# Nanobody variants against a ribonucleotide reductase ATP-cone domain

The target was the ATP-cone domain of the vitamin B12-dependent ribonucleoside-diphosphate reductase from *Mycobacterium tuberculosis*.

Target sequence: AKVRRRDGTLVPFDIARIEAAVTRAAREVACDDPDMPGTVAKAVADALGRGIAPVEDIQDCVEARLGEAGLDDVARVYIIYRQRRAELR

Starting nanobody sequence: EVQLVESGGGVVQPGGSLRLSCAASGFSVSGAVMYWYRQAAGIERELIASIGLSGFIAYVDSVKGRFTISRDNSENTMYLQMNSLRAEDTGLYYCAAYILDDPDDDNYWGQGTLVTVSS

Backbone model:
Amino acid sequence: AKVRRRDGTLVPFDIARIEAAVTRAAREVACDDPDMPGTVAKAVADALGRGIAPVEDIQDCVEARLGEAGLDDVARVYIIYRQRRAELR
Amino acid sequence: EVQLVESGGGVVQPGGSLRLSCAASGFSVSGAVMYWYRQAAGIERELIASIGLSGFIAYVDSVKGRFTISRDNSENTMYLQMNSLRAEDTGLYYCAAYILDDPDDDNYWGQGTLVTVSS
């Protein structure tokens, strides 16, 4: 899959970067499931397929997968990180 | 201080092999997403391979089956094994790191090591 950033540029989907972002959010709430970030990242990759997705769809997909897993605290922190990045651009 | 130092570049004939190393200091390679990029003359830097925190590995299609990314946490080093090299693989190869425990959202970069595939 490819990702359309807010500035319109296309970048490759980076499953490892999603895993890292989820890991950072999980650590903030002391969620210590070592397999969860990778599982979420894989589920996001599978949901996006081979097309082009706007970056917002990727972020929404991450949040949805966290909610389905019952990880609302992690999702909340992930949303906050997403907000901060948007404001700094 | 974070440093990434690439080595292993050189001149090789088509069909040959090289192994690149990226020695890291100032952080643990197990705490970062590690990348290899390459840059041919006159072209923008291209991501070619990545390895994630839990060991997710990805390659661009042009190198799949020929290149292998790996890391050795005990030596704090990432590697790129390049087999069946082609003329179009010629370029400057950079390692890069996205460090999880660092608040900076940008990658750190090495200086690059030159690979020339020439008859």

All structures and binding outcomes described here were computed predictions, not measurements.

## 1. S54K and Y98D

The first variant combined S54K in the nanobody's CDR2 with Y98D in CDR3. Ser54 had hydrogen-bonded to target Glu19, while Tyr98 had rested against target Arg17 and Ala20 and hydrogen-bonded to Arg24.

The result was a large predicted loss, with no reliable binding pose. Although both new charges complemented nearby target residues, they apparently could not replace the original fit. The starting design remained the current lead.

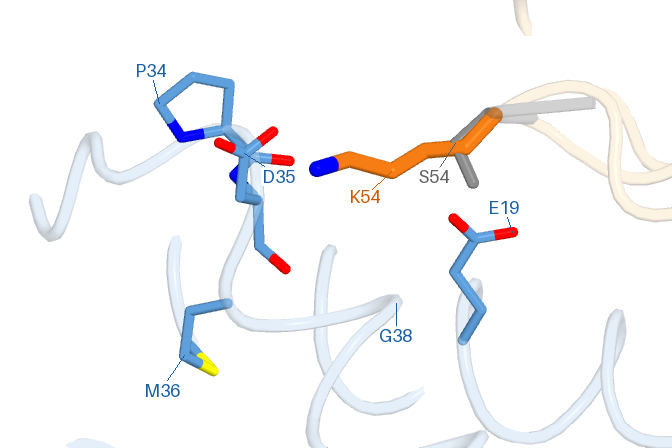
S54K overlaid on the earlier pose, with the old side chain gray, the new one orange and target residues, including Glu19 and Asp35, blue. Throughout, dashed lines are the polar contacts of just the one model drawn; the description keeps to bonds found in a majority of the models.

## 2. Y98E and I99W

Y98E replaced the ring lying against target Arg17 and Ala20, and I99W enlarged a neighbor that had no consistent target contact.

A large predicted loss followed, and the complex could not be modelled with confidence. Glutamate may have been a poor substitute for aromatic packing, or tryptophan may have distorted the loop.

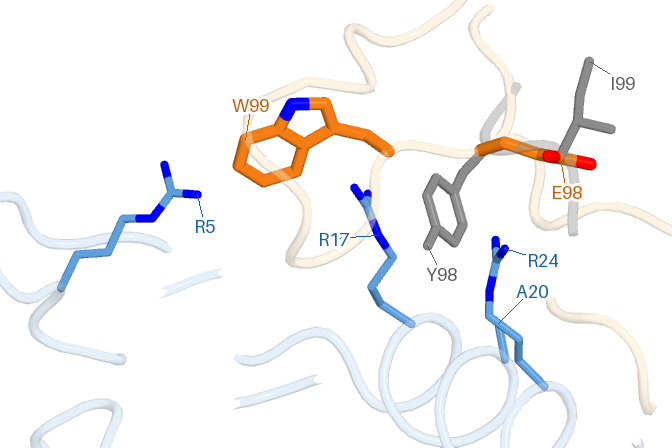
Y98E and I99W on the earlier pose, near target Arg17, Ala20 and Arg24.

## 3. V33D and Y98Q

V33D put a charge in CDR1 where valine had touched target Ala16, and Y98Q substituted an amide for the tyrosine bonded to target Arg24.

The pair produced a large predicted loss and no dependable pose. Both mutations traded nonpolar surface for polar groups, which are probably costly to bury against the target's alanines.

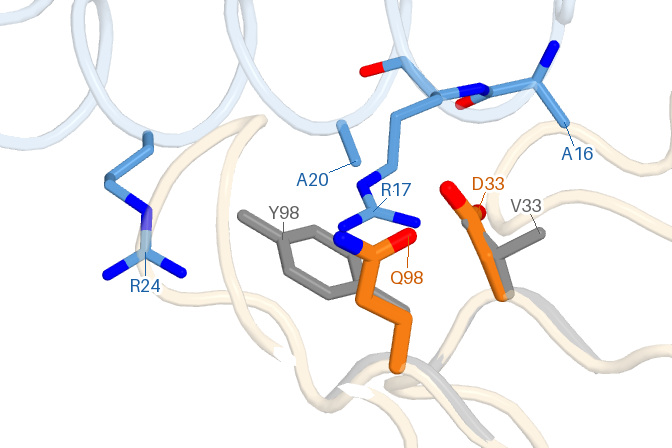
V33D and Y98Q on the earlier pose, with target Ala16, Arg17, Ala20 and Arg24.

## 4. S54I and F56L

In CDR2, S54I removed the hydroxyl bonded to target Glu19. F56L shrank a side chain that had lain against target Ile15, Glu19 and Gly38.

This variant showed a predicted loss, and its placement was uncertain. Isoleucine cannot form serine's side-chain hydrogen bond, a plausible cause that this pairing did not isolate.

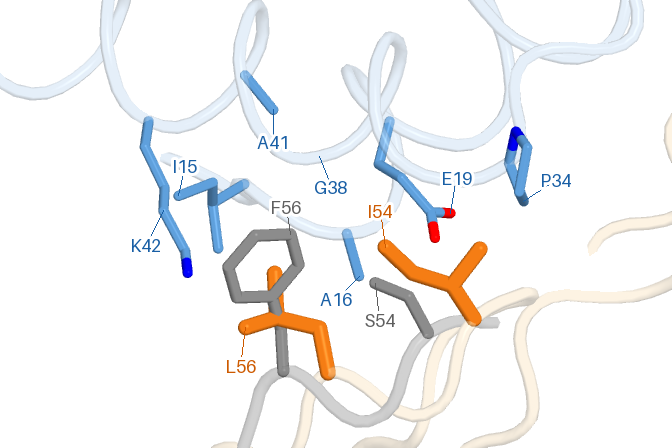
S54I and F56L beside target Ile15, Glu19 and Gly38.

## 5. F56W and D105E

F56W enlarged the ring next to target Ile15 and Gly38, and D105E lengthened the acid that formed a salt bridge with target Arg85.

These conservative mutations brought a predicted loss, without a trustworthy pose. Since each preserved its chemical class, the added size at one or both sites may have been the difficulty.

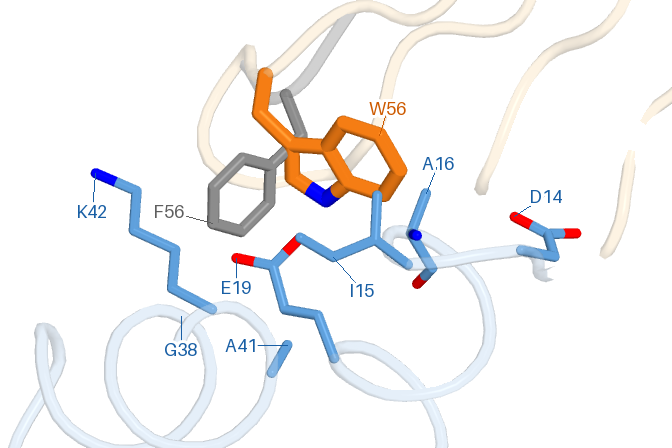
F56W on the earlier pose, among target Ile15, Glu19, Gly38 and Lys42.

## 6. Y35H and N107Q

Y35H altered the tyrosine that touched and hydrogen-bonded to target Asp14. N107Q extended the CDR3 amide bonded to target Arg17.

The predicted loss was large, and no clear binding mode emerged. Histidine is shorter than tyrosine and glutamine longer than asparagine, so either could have missed its partner.

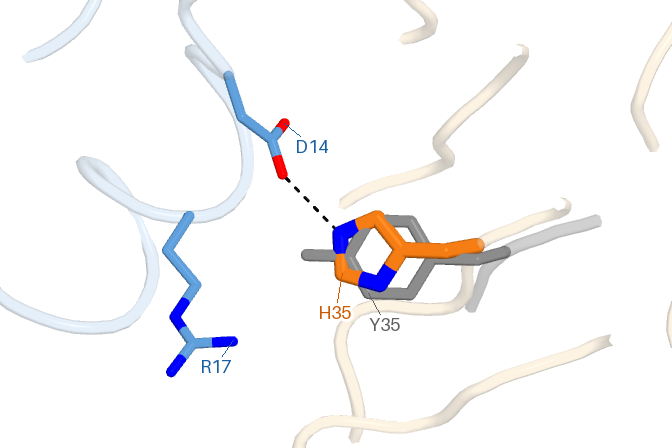
Y35H with target Asp14 and Arg17.

## 7. Y35E and N107G

Y35E and N107G changed the same two binder residues, the hydrogen-bond partners of target Asp14 and Arg17, respectively.

Again there was a large predicted loss and no reliable pose. Glutamate would probably repel target Asp14, while glycine offered no side chain for bonding and may have loosened CDR3.

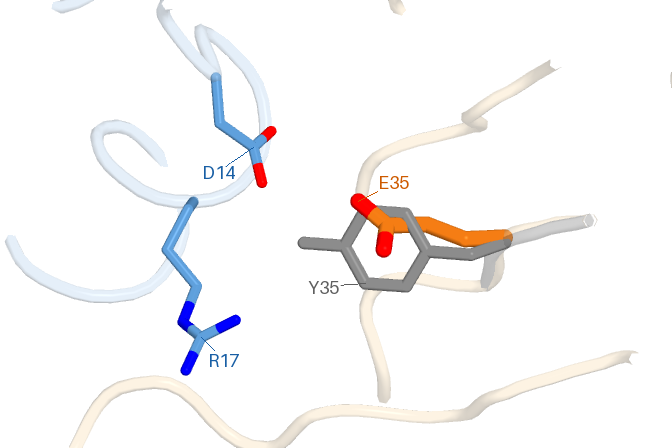
Y35E on the earlier pose, next to target Asp14 and Arg17.

## 8. Y35F and D105S

Y35F kept the ring against target Asp14 but deleted its hydroxyl, and D105S removed the charge paired with target Arg85.

Together they gave a large predicted loss, leaving the binding geometry unresolved. At least one of these polar interactions was probably important.

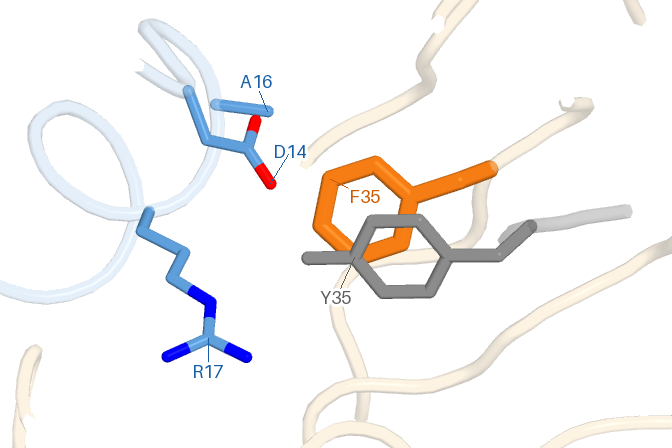
Y35F near target Asp14, Ala16 and Arg17.

## 9. Y35E and F56Y

Y35E, at the contact with target Asp14, was now paired with F56Y, which added a hydroxyl to the ring beside target Ile15, Glu19 and Gly38.

The variant suffered a large predicted loss and could not be placed confidently. The glutamate shared with variant 7 made charge repulsion a reasonable suspect, though it was never tested alone.

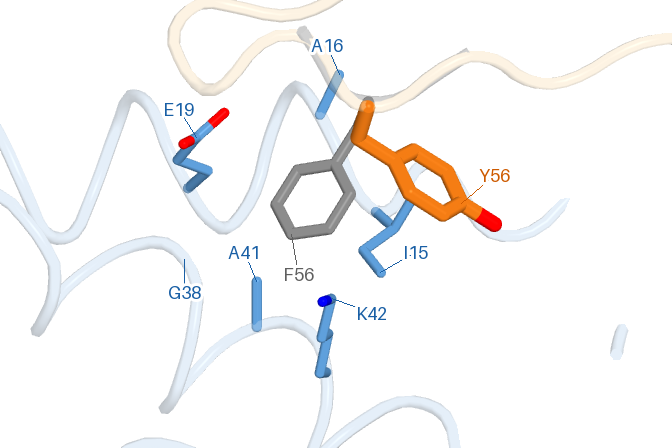
F56Y on the earlier pose, with target Ile15, Glu19 and Gly38.

## 10. F56R and Y98D

F56R and Y98D exchanged two rings for charged groups. Phe56 had covered target Ile15, Glu19 and Gly38, and Tyr98 had engaged target Arg17, Ala20 and Arg24.

A large predicted loss resulted, with no credible pose. Removing hydrophobic packing from two loops at once likely outweighed any new electrostatic attraction.

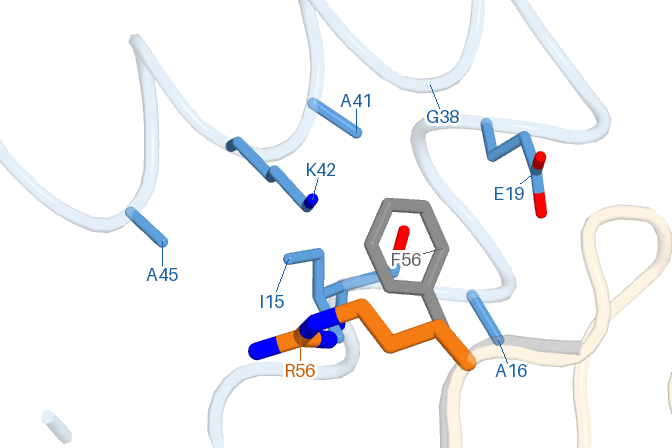
F56R on the earlier pose, near target Ile15, Glu19 and Lys42.

## 11. D102S and D104S

D102S and D104S neutralized two CDR3 acids. Asp102 had made a backbone hydrogen bond with target Arg24, whereas Asp104 had no lasting target contact.

This yielded a predicted gain, and the variant became the current lead. Ser102 retained the backbone bond, and Ser104 only grazed target Arg24. These contacts did not explain the gain, although reduced repulsion within the acidic loop may have helped.

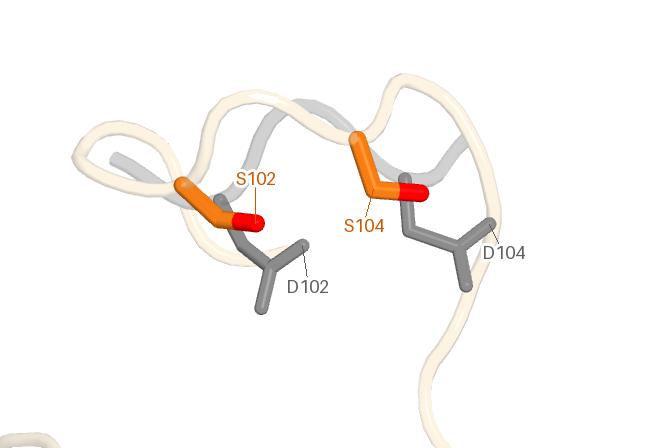
D102S and D104S, with no target residue close enough to be drawn.

## 12. Y35W and S104Q

Y35W enlarged a tyrosine that, in the current lead, hydrogen-bonded to target Asp14 and Arg17. S104Q lengthened the serine skimming target Arg24.

Predicted binding was essentially unchanged, and neither mutation was kept. Trp35 bonded to target Asp14 and lay against Asp14, Ala16 and Arg17, while Gln104 remained peripheral. Contacts elsewhere were both gained and lost. Tryptophan probably served because, like tyrosine, it carries a hydrogen-bond donor on a large aromatic side chain.

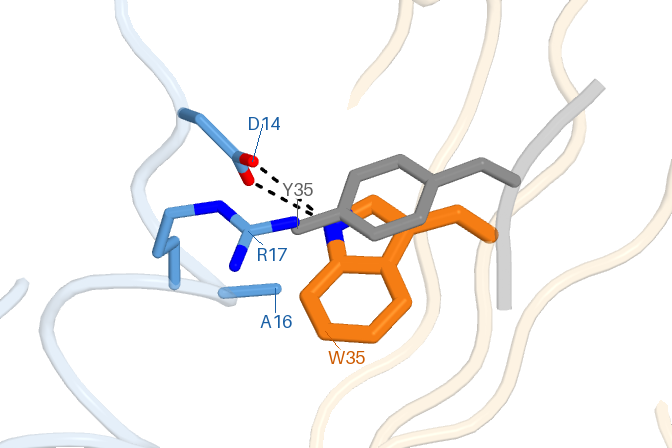
Y35W beside target Asp14, Ala16 and Arg17.

## 13. L53R and D101S

L53R replaced the CDR2 leucine resting on target Ala20 and Thr23, and D101S removed the acid bridged to target Arg27.

The outcome was a predicted loss. Arg53 formed a salt bridge with target Glu19 and a hydrogen bond with Thr23, but sat near the positive Arg27. Binder Ser101 made no stable contact, and Ser54 lost its backbone bond to target Glu19. Exchanging attraction for repulsion at Arg27 plausibly cost more than the new bonds returned.

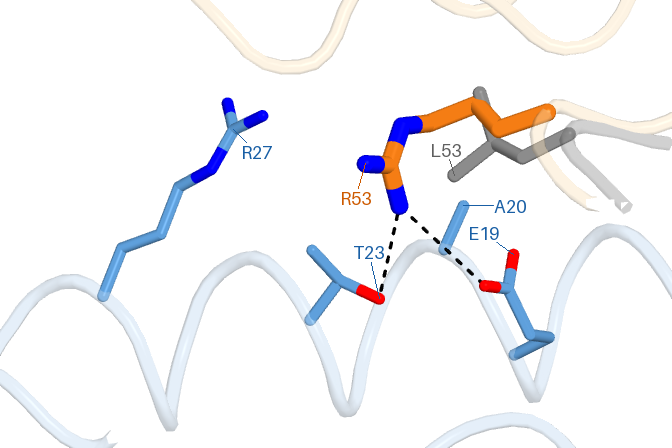
L53R among target Glu19, Ala20, Thr23 and Arg27.

## 14. Y98H and N107H

Y98H and N107H introduced histidines where tyrosine had spanned target Arg17, Ala20 and Arg24, and where asparagine had bonded to Arg17.

The substitutions led to a predicted loss. His98 touched and hydrogen-bonded to target Arg17 but no longer engaged Ala20 or Arg24, and His107 scarcely reached Arg17. The smaller ring at position 98 seemed unable to span successive turns of the target helix, though the missing bond at 107 may also have mattered.

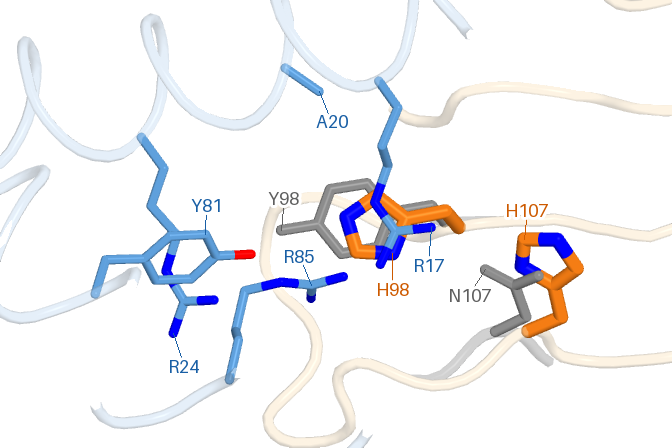
Y98H and N107H with target Arg17, Ala20 and Arg24.

## 15. V33Y and L53T

V33Y placed a ring at the contact with target Ala16, while L53T shortened the side chain covering target Ala20 and Thr23.

A large predicted loss ensued, and the pose was indeterminate. Tyrosine may have crowded the helix, and threonine may have offered too little nonpolar surface.

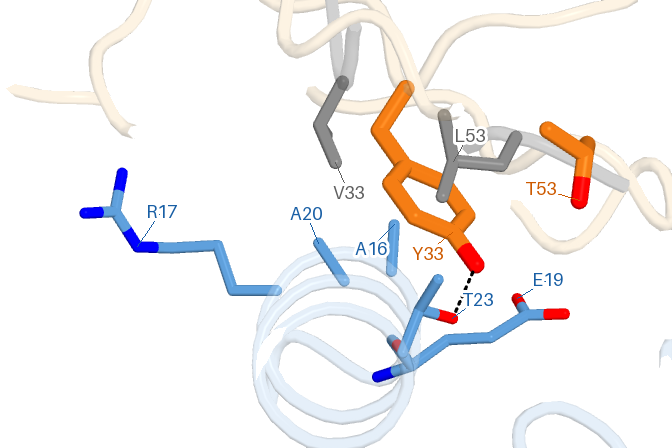
V33Y and L53T near target Ala16, Ala20 and Thr23.

## 16. F56L and L100V

F56L and L100V trimmed two hydrophobic residues. In the current lead, Phe56 contacted target Ile15, Glu19 and Gly38, and Leu100 contacted target Ala20 and Thr23.

A predicted gain made this variant the current lead. Leu56 still touched target Ile15 and Glu19, and Val100 met target Ala20 and Arg24, with a backbone hydrogen bond to the latter. Binder Leu53 added a backbone bond to target Glu19. The smaller side chains may have let the loops settle closer. In hindsight, S54I appeared the likelier liability in variant 4, although the backgrounds differed.

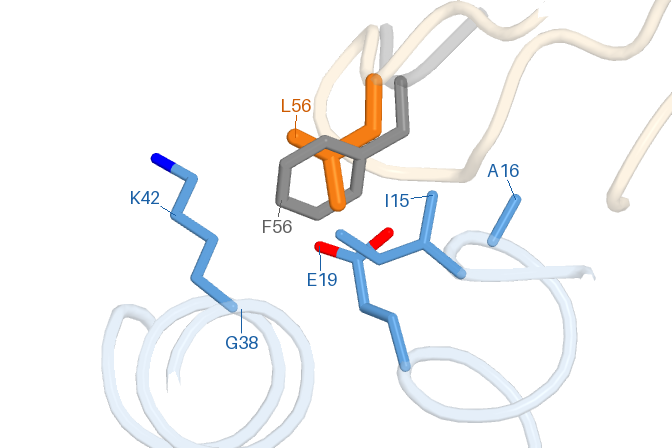
F56L beside target Ile15, Glu19 and Gly38.

## 17. L53Q and P103L

L53Q made the residue over target Ala20 and Thr23 polar, and P103L replaced a CDR3 proline that only brushed target Arg24.

The variant registered a predicted loss. Gln53 made only marginal contacts and Leu103 had no persistent ones, although binder Val100 picked up target Thr23. Weaker packing at position 53 was a likely cause, possibly compounded by the loss of proline's rigidity.

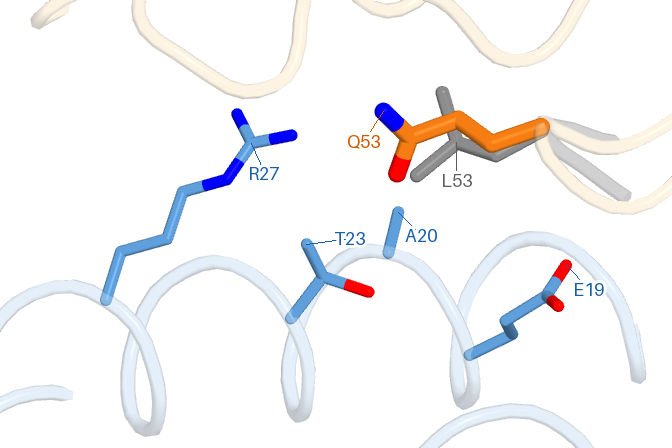
L53Q with target Glu19, Ala20, Thr23 and Arg27.

## 18. V33W and S102Y

V33W and S102Y put aromatic residues in place of the valine against target Ala16 and the serine whose backbone bonded to target Arg24.

The predicted loss was large, with no convincing pose. As in variant 15, a ring at position 33 may not have fitted, but Tyr102 could also have contributed.

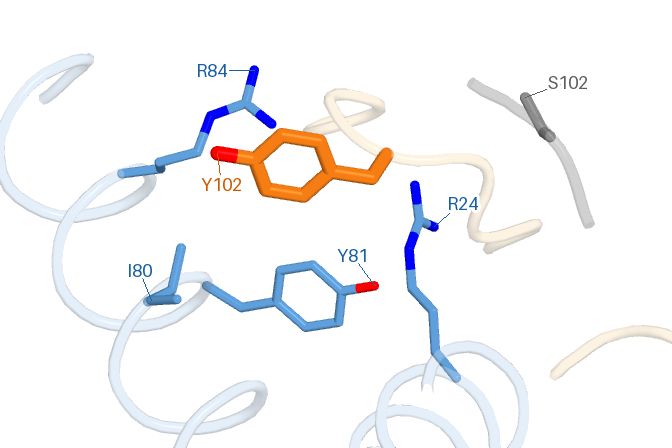
S102Y on the earlier pose, near target Arg24, Ile80, Tyr81 and Arg84.

## 19. V33A and L56I

V33A reduced the side chain facing target Ala16 to a methyl group, and L56I moved the branch point of the residue touching target Ile15 and Glu19.

The combination gave a predicted gain and became the current lead. Ala33 still met target Ala16, while Ile56 lay against target Ile15, Gly38 and Lys42. Binder Tyr35 shifted its bond with target Arg17 to that residue's backbone, and Val100 added target Thr23 and Arg27. A closer fit was a plausible explanation, but neither mutation could be credited alone.

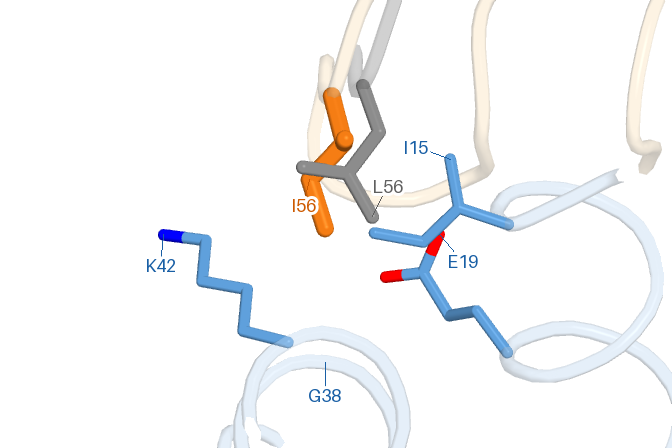
L56I among target Ile15, Glu19, Gly38 and Lys42.

## The final design and the target's preferences

Variant 19 was the best overall. Carrying V33A, F56I, L100V, D102S and D104S, it showed a large predicted gain over the start and a confidently modelled interface.

Final nanobody sequence: EVQLVESGGGVVQPGGSLRLSCAASGFSVSGAAMYWYRQAAGIERELIASIGLSGIIAYVDSVKGRFTISRDNSENTMYLQMNSLRAEDTGLYYCAAYIVDSPSDDNYWGQGTLVTVSS

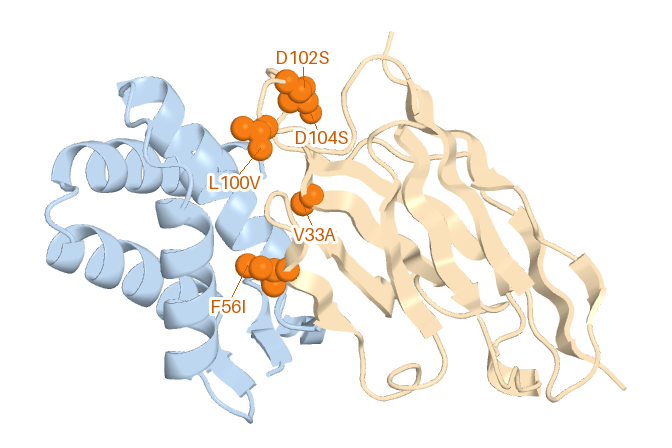
The final complex, with the target pale blue, the nanobody pale orange and side chains that differ from the start as orange spheres.

The predictions favored compact hydrophobic residues along the target helix from Ile15 to Arg27. These were a small side chain at binder position 33 against target Ala16, leucine at 53 and valine at 100 over target Ala20 and Thr23, and a branched aliphatic residue at 56 between target Ile15, Gly38 and Lys42. Framework Leu47 and Val60, which were never varied, rested on target Pro12.

Around this core, the favored designs kept well-placed polar groups. Binder position 35 suited a large aromatic donor, tyrosine or tryptophan, for target Asp14. Ser54 bonded to target Glu19, and Tyr98 reached from target Arg17 to Arg24. Acids were retained at 101 and 105, where they paired with target Arg27 and Arg85, whereas serines were preferred at 102 and 104, where the loop held target Arg24 through backbone bonds.

The predictions disfavored variants with bulk or charge at binder position 33, polar residues at 53, glutamate, histidine or phenylalanine at 35, or any tested replacement of Ser54, Tyr98, Asp101, Asp105 or Asn107. Because every variant carried two mutations, these preferences remained inferences for any single position. Across the series, adding a complementary charge at the expense of existing packing never produced a predicted gain.